A leucine on a loop of the target, a Mor transcription activator domain-containing protein from Gallionellaceae, stood out at this site, surrounded by side chains from helices 2 and 3 of an 86-residue minibinder. All structures and binding effects here came from computation rather than experiment.

Target sequence: MNLTDDDLHLLPTSMQWLAKTIGLPAVLAMVKTHGGLAPVYVPVKVTPDHYLNRLIGIQAFTDLVAEYGGDTIEIAKCERAVKDLLYRQIRKEILDTTQEVLASRYGYTVRHIRNIVGDVVDDRQAGLF

Starting binder: SEFLRRLEEAEGDEERIEEINAEIMDHMIRGFLRQRAEAAAAGSGQDVVDAIKRGYNTIMKLFLSYLKEGDQEALEEALALHEASQ

Here is the predicted structure of the unmutated complex.
Amino acid sequence: MNLTDDDLHLLPTSMQWLAKTIGLPAVLAMVKTHGGLAPVYVPVKVTPDHYLNRLIGIQAFTDLVAEYGGDTIEIAKCERAVKDLLYRQIRKEILDTTQEVLASRYGYTVRHIRNIVGDVVDDRQAGLF
Amino acid sequence: SEFLRRLEEAEGDEERIEEINAEIMDHMIRGFLRQRAEAAAAGSGQDVVDAIKRGYNTIMKLFLSYLKEGDQEALEEALALHEASQ
Repeated sequence: MNLTDDDLHLLPTSMQWLAKTIGLPAVLAMVKTHGGLAPVYVPVKVTPDHYLNRLIGIQAFTDLVAEYGGDTIEIAKCERAVKDLLYRQIRKEILDTTQEVLASRYGYTVRHIRNIVGDVVDDRQAGLF
Repeated sequence: SEFLRRLEEAEGDEERIEEINAEIMDHMIRGFLRQRAEAAAAGSGQDVVDAIKRGYNTIMKLFLSYLKEGDQEALEEALALHEASQ
């Protein structure tokens, strides 16, 4: 993951650390469900049936438990900021990969990726850069 | 409720208690997500959506008080409020 402090400074500090721990896609899912609401209890161990596995996927849930197990975490109301950062990251990565790879990597459709990056691809095809 | 009985049976077994607490959390969040989805599908107004969020925050604040401070009455109230909201 190629997040930098300059990219993340738009988020509250706690959300910056969360993004570094579980990745922006998982943070977006957490913010959509929990943003600005009561804190989230993180269980002490990973179980397949836990709603967090469904919400953020098994790798992110494992990382969350490793860092925050047994604690509560506050999820800020920052969905737009997180989405903006995720899209910025995708737009950076398209320079070195394909829309299909990004769709698989981020769990989006190829069409959704195209909507995010279409102007970047168009500029590259025009030969101006 | 069934959760309260299971917690009583698990007394002294911290690992089992933590498993049951995670199941309670999952149960409550599934109910909240269902209520939110139903309100959206019904085209409910903002006042309905806000009431659902306030109910969720009340329930979870009580549950967190139980998790952090051992407030058993808060747990019982959280479960009762959740059941009543379903």

That leucine, L37, met binder F32, K53, Y56 and N57. Binder M25, D26 and I29 lay against target Y51, binder L64 and L67 rested on target Y41, and binder E15 formed a salt bridge with target K45. Each binder mutant was made from, and compared with, the best design so far, the incumbent.

With E19D/I29W/N57W, engagement of the target was predicted to be severely impaired. Binder E19 had lacked a steady contact, whereas I29 had touched target Y51, and N57 had hydrogen-bonded to the target's A38 backbone. No reliable pose emerged. The tryptophans may have crowded the interface, though no mutation could be blamed individually.

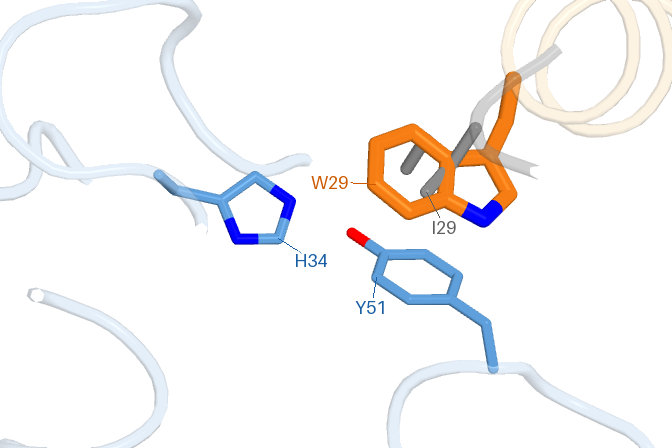
I29W beside target H34 and Y51, with the old side chain gray, the new one orange and target residues blue. In every panel, a dashed line is a polar contact in that particular model; the text goes by what most predictions agree on, which may be fewer bonds.

Once E18Y/N57W/L67E was made, the binder was expected to bind worse. Its E18 had only grazed target V44, but N57 and L67 had leaned on target L37 and Y41, respectively. The mutant's placement was uncertain; bulk at the loop or charge against the aromatic ring could have been responsible.

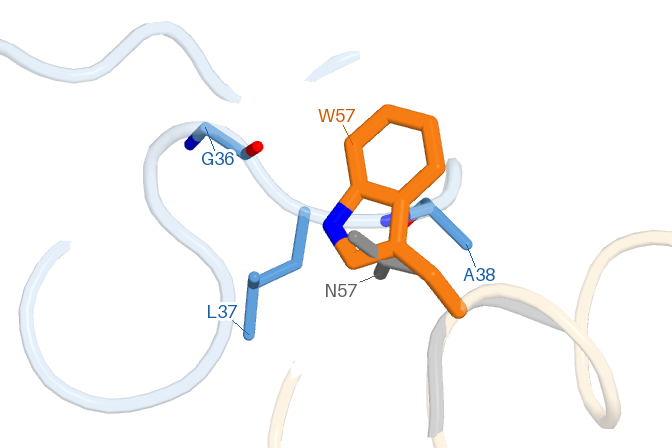
N57W with target G36, L37 and A38.

The computed binding verdict on D26M/L33Y/K68N: much worsened. Binder D26 had formed a salt bridge with target R54, L33 had brushed target T33, and K68 had rested on target T72. Methionine could not keep that bridge, but without a dependable pose the cause stayed open.

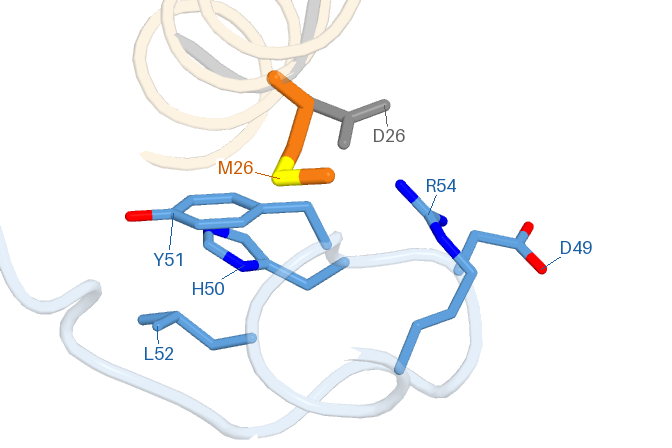
D26M with target D49, H50, Y51 and R54.

For modelled binding, Y56W was harmful. The helix 3 tyrosine had lain against target L37, and the mutant could not be placed with confidence. Since both side chains are aromatic, the larger ring perhaps fitted poorly around the leucine.

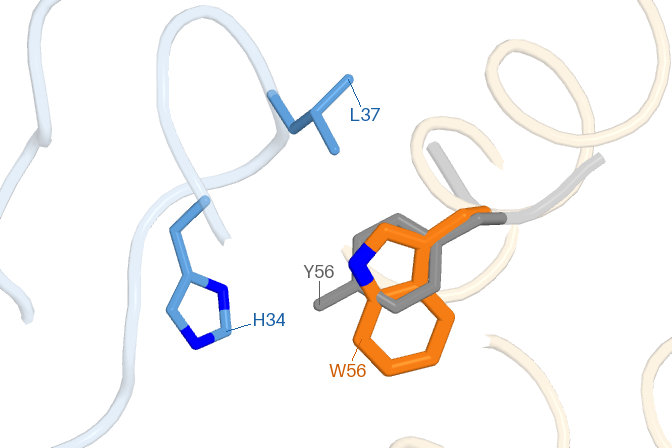
Y56W near target H34 and L37.

I29V/K61R was strongly favorable for predicted binding and became the incumbent. Binder V29 still touched target Y51, and position 61 had no steady partner before or after. Elsewhere, binder E18 gained hydrogen bonds to target Y41 and the V44 backbone, and binder M25 reached target V40. The binder lost its D26 bridge to target R54, its R36 bond to the target's K32 backbone and its K68 packing on target T72. The smaller valine may have let helix 2 settle differently, although the mutations were not tested separately.

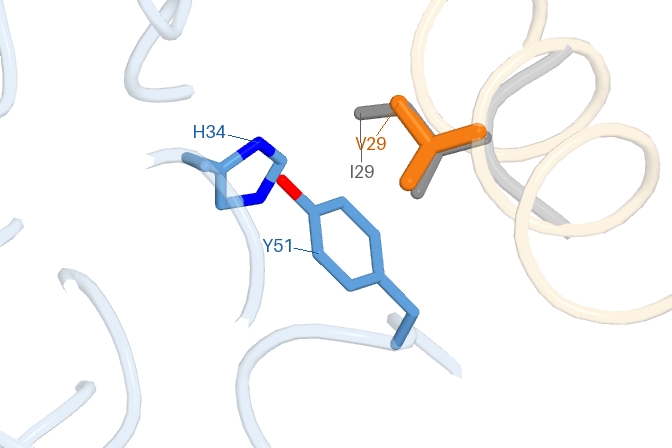
I29V beside target H34 and Y51.

On taking E18G/D26G, the binder's expected engagement was badly impaired. Its E18 had held target Y41 and V44, while its D26 had touched target H50 and bonded to the Y51 backbone. No trustworthy pose remained. Glycine removed both side chains and probably loosened helix 2 as well.

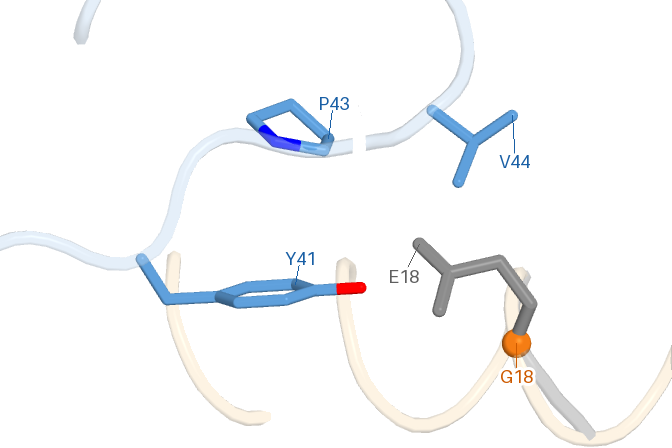
E18G with target Y41, P43 and V44.

With G55A, the binder was predicted to bind about equally well, and the incumbent stayed. Alanine generally suits a helix better than glycine, but neither made a lasting target contact from this helix 3 position.

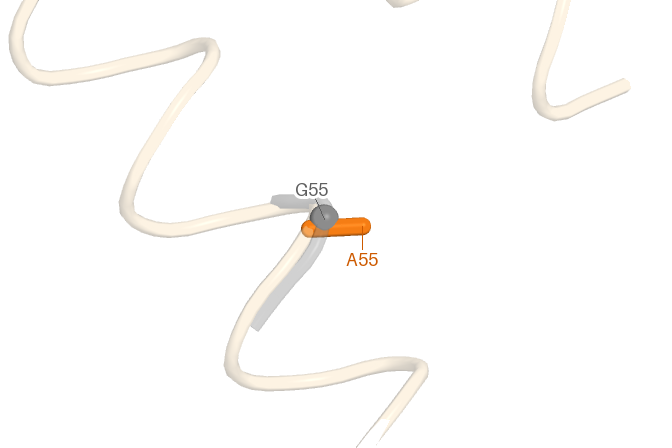
G55A, with no target residue near enough to draw.

The modelled verdict on A22E/D26N: binding greatly worsened. Binder A22 had skimmed target Y41, P43 and H50, and E22 now pressed on P43. Binder N26 kept the aspartate's contacts and added a bond to the target's D49 backbone, while binder R36 regained its backbone bond. However, binder E18 lost both hydrogen bonds and M25 left target V40, suggesting that the local gains shifted helix 2 away from more valuable contacts.

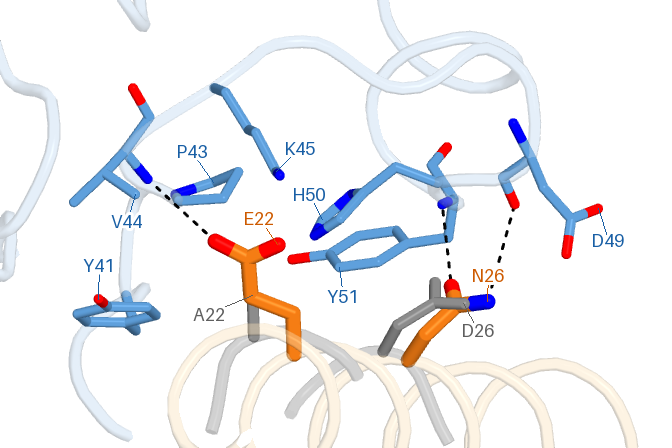
A22E and D26N among target Y41, P43, D49, H50 and Y51.

For predicted binding, V29D was very harmful. Valine had given target Y51 a nonpolar surface to rest on, and the mutant found no convincing pose. Aspartate is similar in size, so the likely cost was burying a charge against the ring.

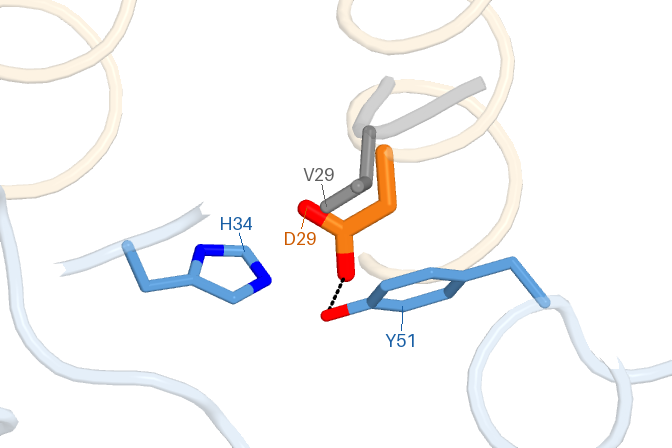
V29D beside target H34 and Y51.

N57M/L67D was highly unfavorable for computed binding, and the pose was unresolved. Methionine lacked the amide with which binder N57 had bonded to the target's A38 backbone, and aspartate put a charge where binder L67 had covered target Y41. Either could have explained the loss.

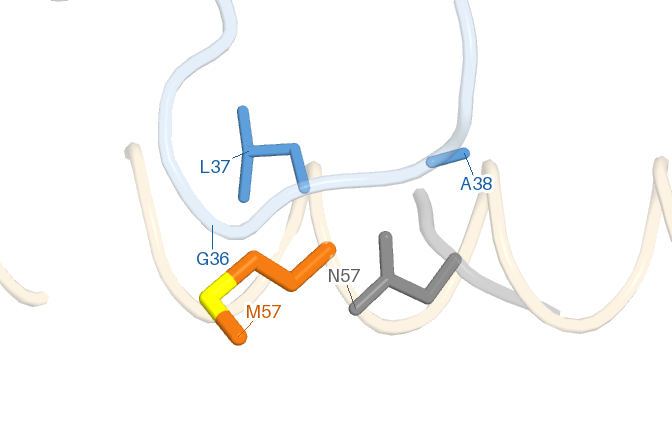
N57M with target G36, L37 and A38.

With F32Q/L67N, engagement was predicted to be sharply impaired. Binder F32 had sat against target L37, and binder L67 against target Y41. No reliable new contacts could be read, but polar amides plausibly made poor substitutes at these hydrophobic patches.

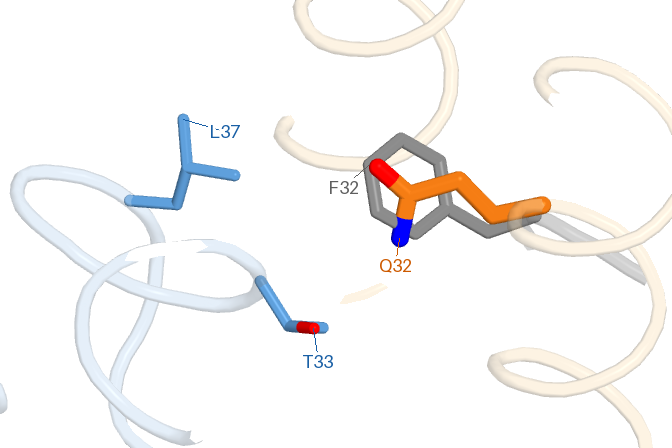
F32Q near target T33 and L37.

Once M25W was made, the binder was expected to bind better, and this mutant became the incumbent. Methionine had touched V40 and Y41 on the target's strand; tryptophan kept both and extended to target P39. Its broad ring probably covered more nonpolar surface.

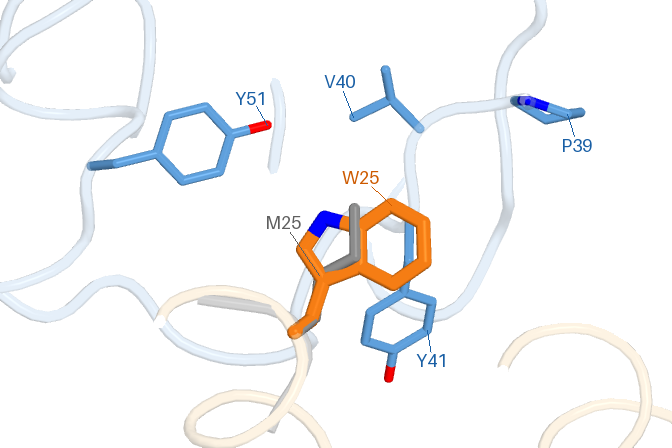
M25W with target P39, V40, Y41 and Y51.

The computed binding verdict on W25Q/G55A/K68N: improved, and all three mutations were carried forward. Binder Q25 gave up target P39 and V40 but hydrogen-bonded to the target's Y41 backbone and H50, while lying against its Y41 and Y51. Binder A55 had no steady contact, and N68, like the lysine, only grazed target T72. Binder E19 and L64 gained packing on target K45 and T72, respectively. Glutamine's ability to both donate and accept hydrogen bonds offered a plausible explanation, but its contribution was not isolated.

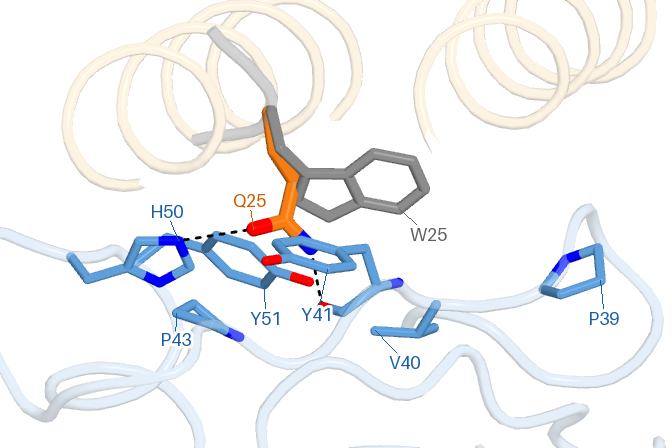
W25Q among target P39, V40, Y41, H50 and Y51.

For modelled binding, V29P/K53R/N68D was severely harmful. In the incumbent, V29 had nestled against target H34 and Y51, K53 had flanked target L37, and N68 had scarcely reached target T72. The mutant had no settled placement. Proline may have disrupted helix 2, though the other mutations could have contributed.

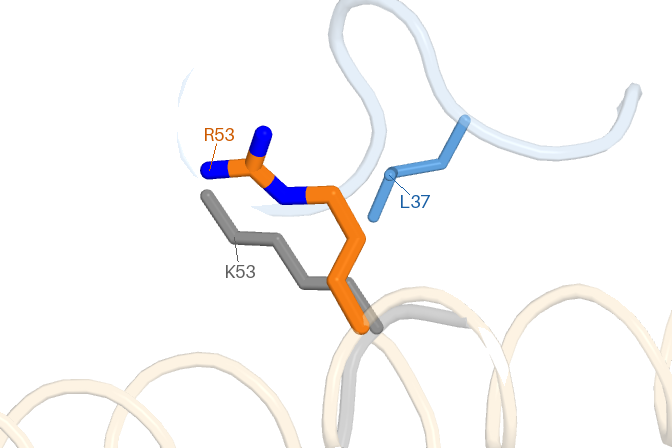
K53R beside target L37.

F3Y/Q25M/V29Q was very unfavorable for predicted binding and gave no dependable pose. Binder F3, in helix 1, had no regular target partner. Methionine could not reproduce the hydrogen bonds of binder Q25, yet it had served in earlier incumbents, so suspicion also fell on the longer, polar residue at 29 facing target H34 and Y51.

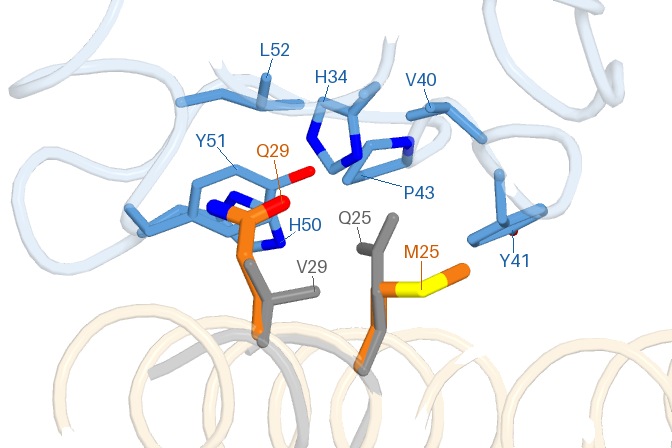
Q25M and V29Q with target H34, Y41, H50 and Y51.

On taking Q25E/R61V, the binder's computed engagement was heavily impaired. Its R61 had by then come to rest on target A38, which valine might not reach. Glutamate kept the shape of binder Q25 but replaced a hydrogen-bond donor with a charge, possibly a poor match for the target's Y41 backbone and H50. The pose was too uncertain to distinguish these explanations.

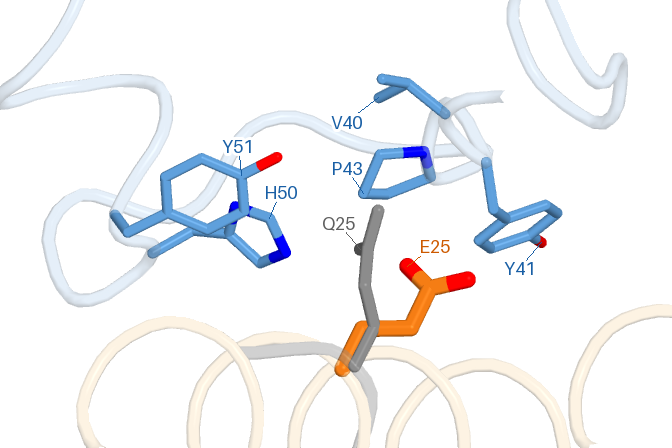
Q25E among target V40, Y41, H50 and Y51.

With D26L/R36K, the binder was predicted to bind far worse. Its L26 lay against target H50 and Y51 without aspartate's bond to the Y51 backbone. Binder R36 had bonded to the target's T33 backbone, whereas K36 merely brushed target K32 and T33. Binder A22 and V29 also lost their packing on target P43 and H34, respectively. Nonpolar contact apparently did not compensate for the missing backbone bonds.

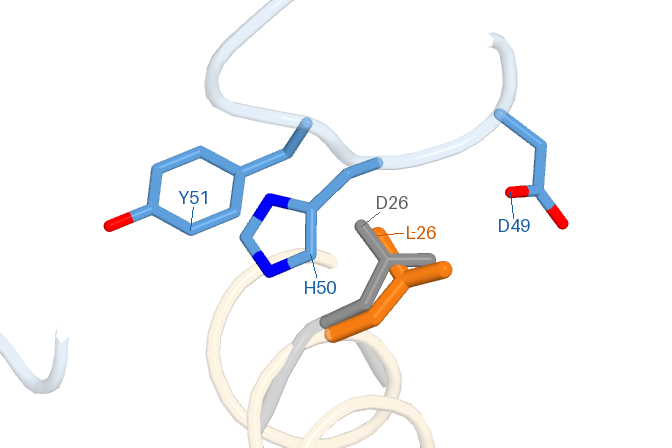
D26L with target D49, H50 and Y51.

The best design overall carried M25Q/I29V/G55A/K61R/K68N. It had a confidently modelled interface and was predicted to bind far better than the starting binder.

Final binder: SEFLRRLEEAEGDEERIEEINAEIQDHMVRGFLRQRAEAAAAGSGQDVVDAIKRAYNTIMRLFLSYLNEGDQEALEEALALHEASQ

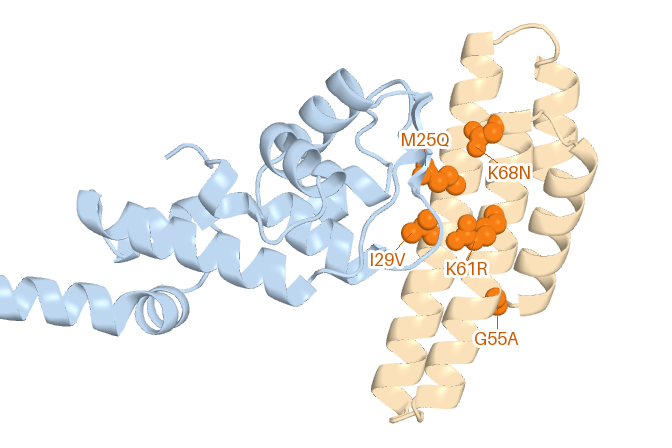
The whole final complex, with the target pale blue, the binder pale orange and side chains that differ from the start as orange spheres.

The predictions favored a binder that combined nonpolar packing with hydrogen bonds to the target's backbone. On helix 2, that meant a compact hydrophobe at 29 against target H34 and Y51, glutamine at 25 bonding to target Y41 and H50, glutamate at 18 for target Y41 and V44, and aspartate at 26 for the target's Y51 backbone. A small alanine at 22 fitted beside target P43, and glutamates at 15 and 19 paired with target K45. Around target L37, the favored binder kept F32, K53, Y56 and N57, with R36 and N57 bonding to nearby target backbone, while its leucines at 64 and 67 covered target P39, T72 and Y41.

Single mutations argued against aspartate at binder position 29 and tryptophan at 56. Less directly, combined mutations argued against bulk or proline at 29, polar or charged residues at 32 and 67, glutamate at 22 or 25, and replacing the binder's hydrogen-bonding side chains at 18, 26, 36 and 57.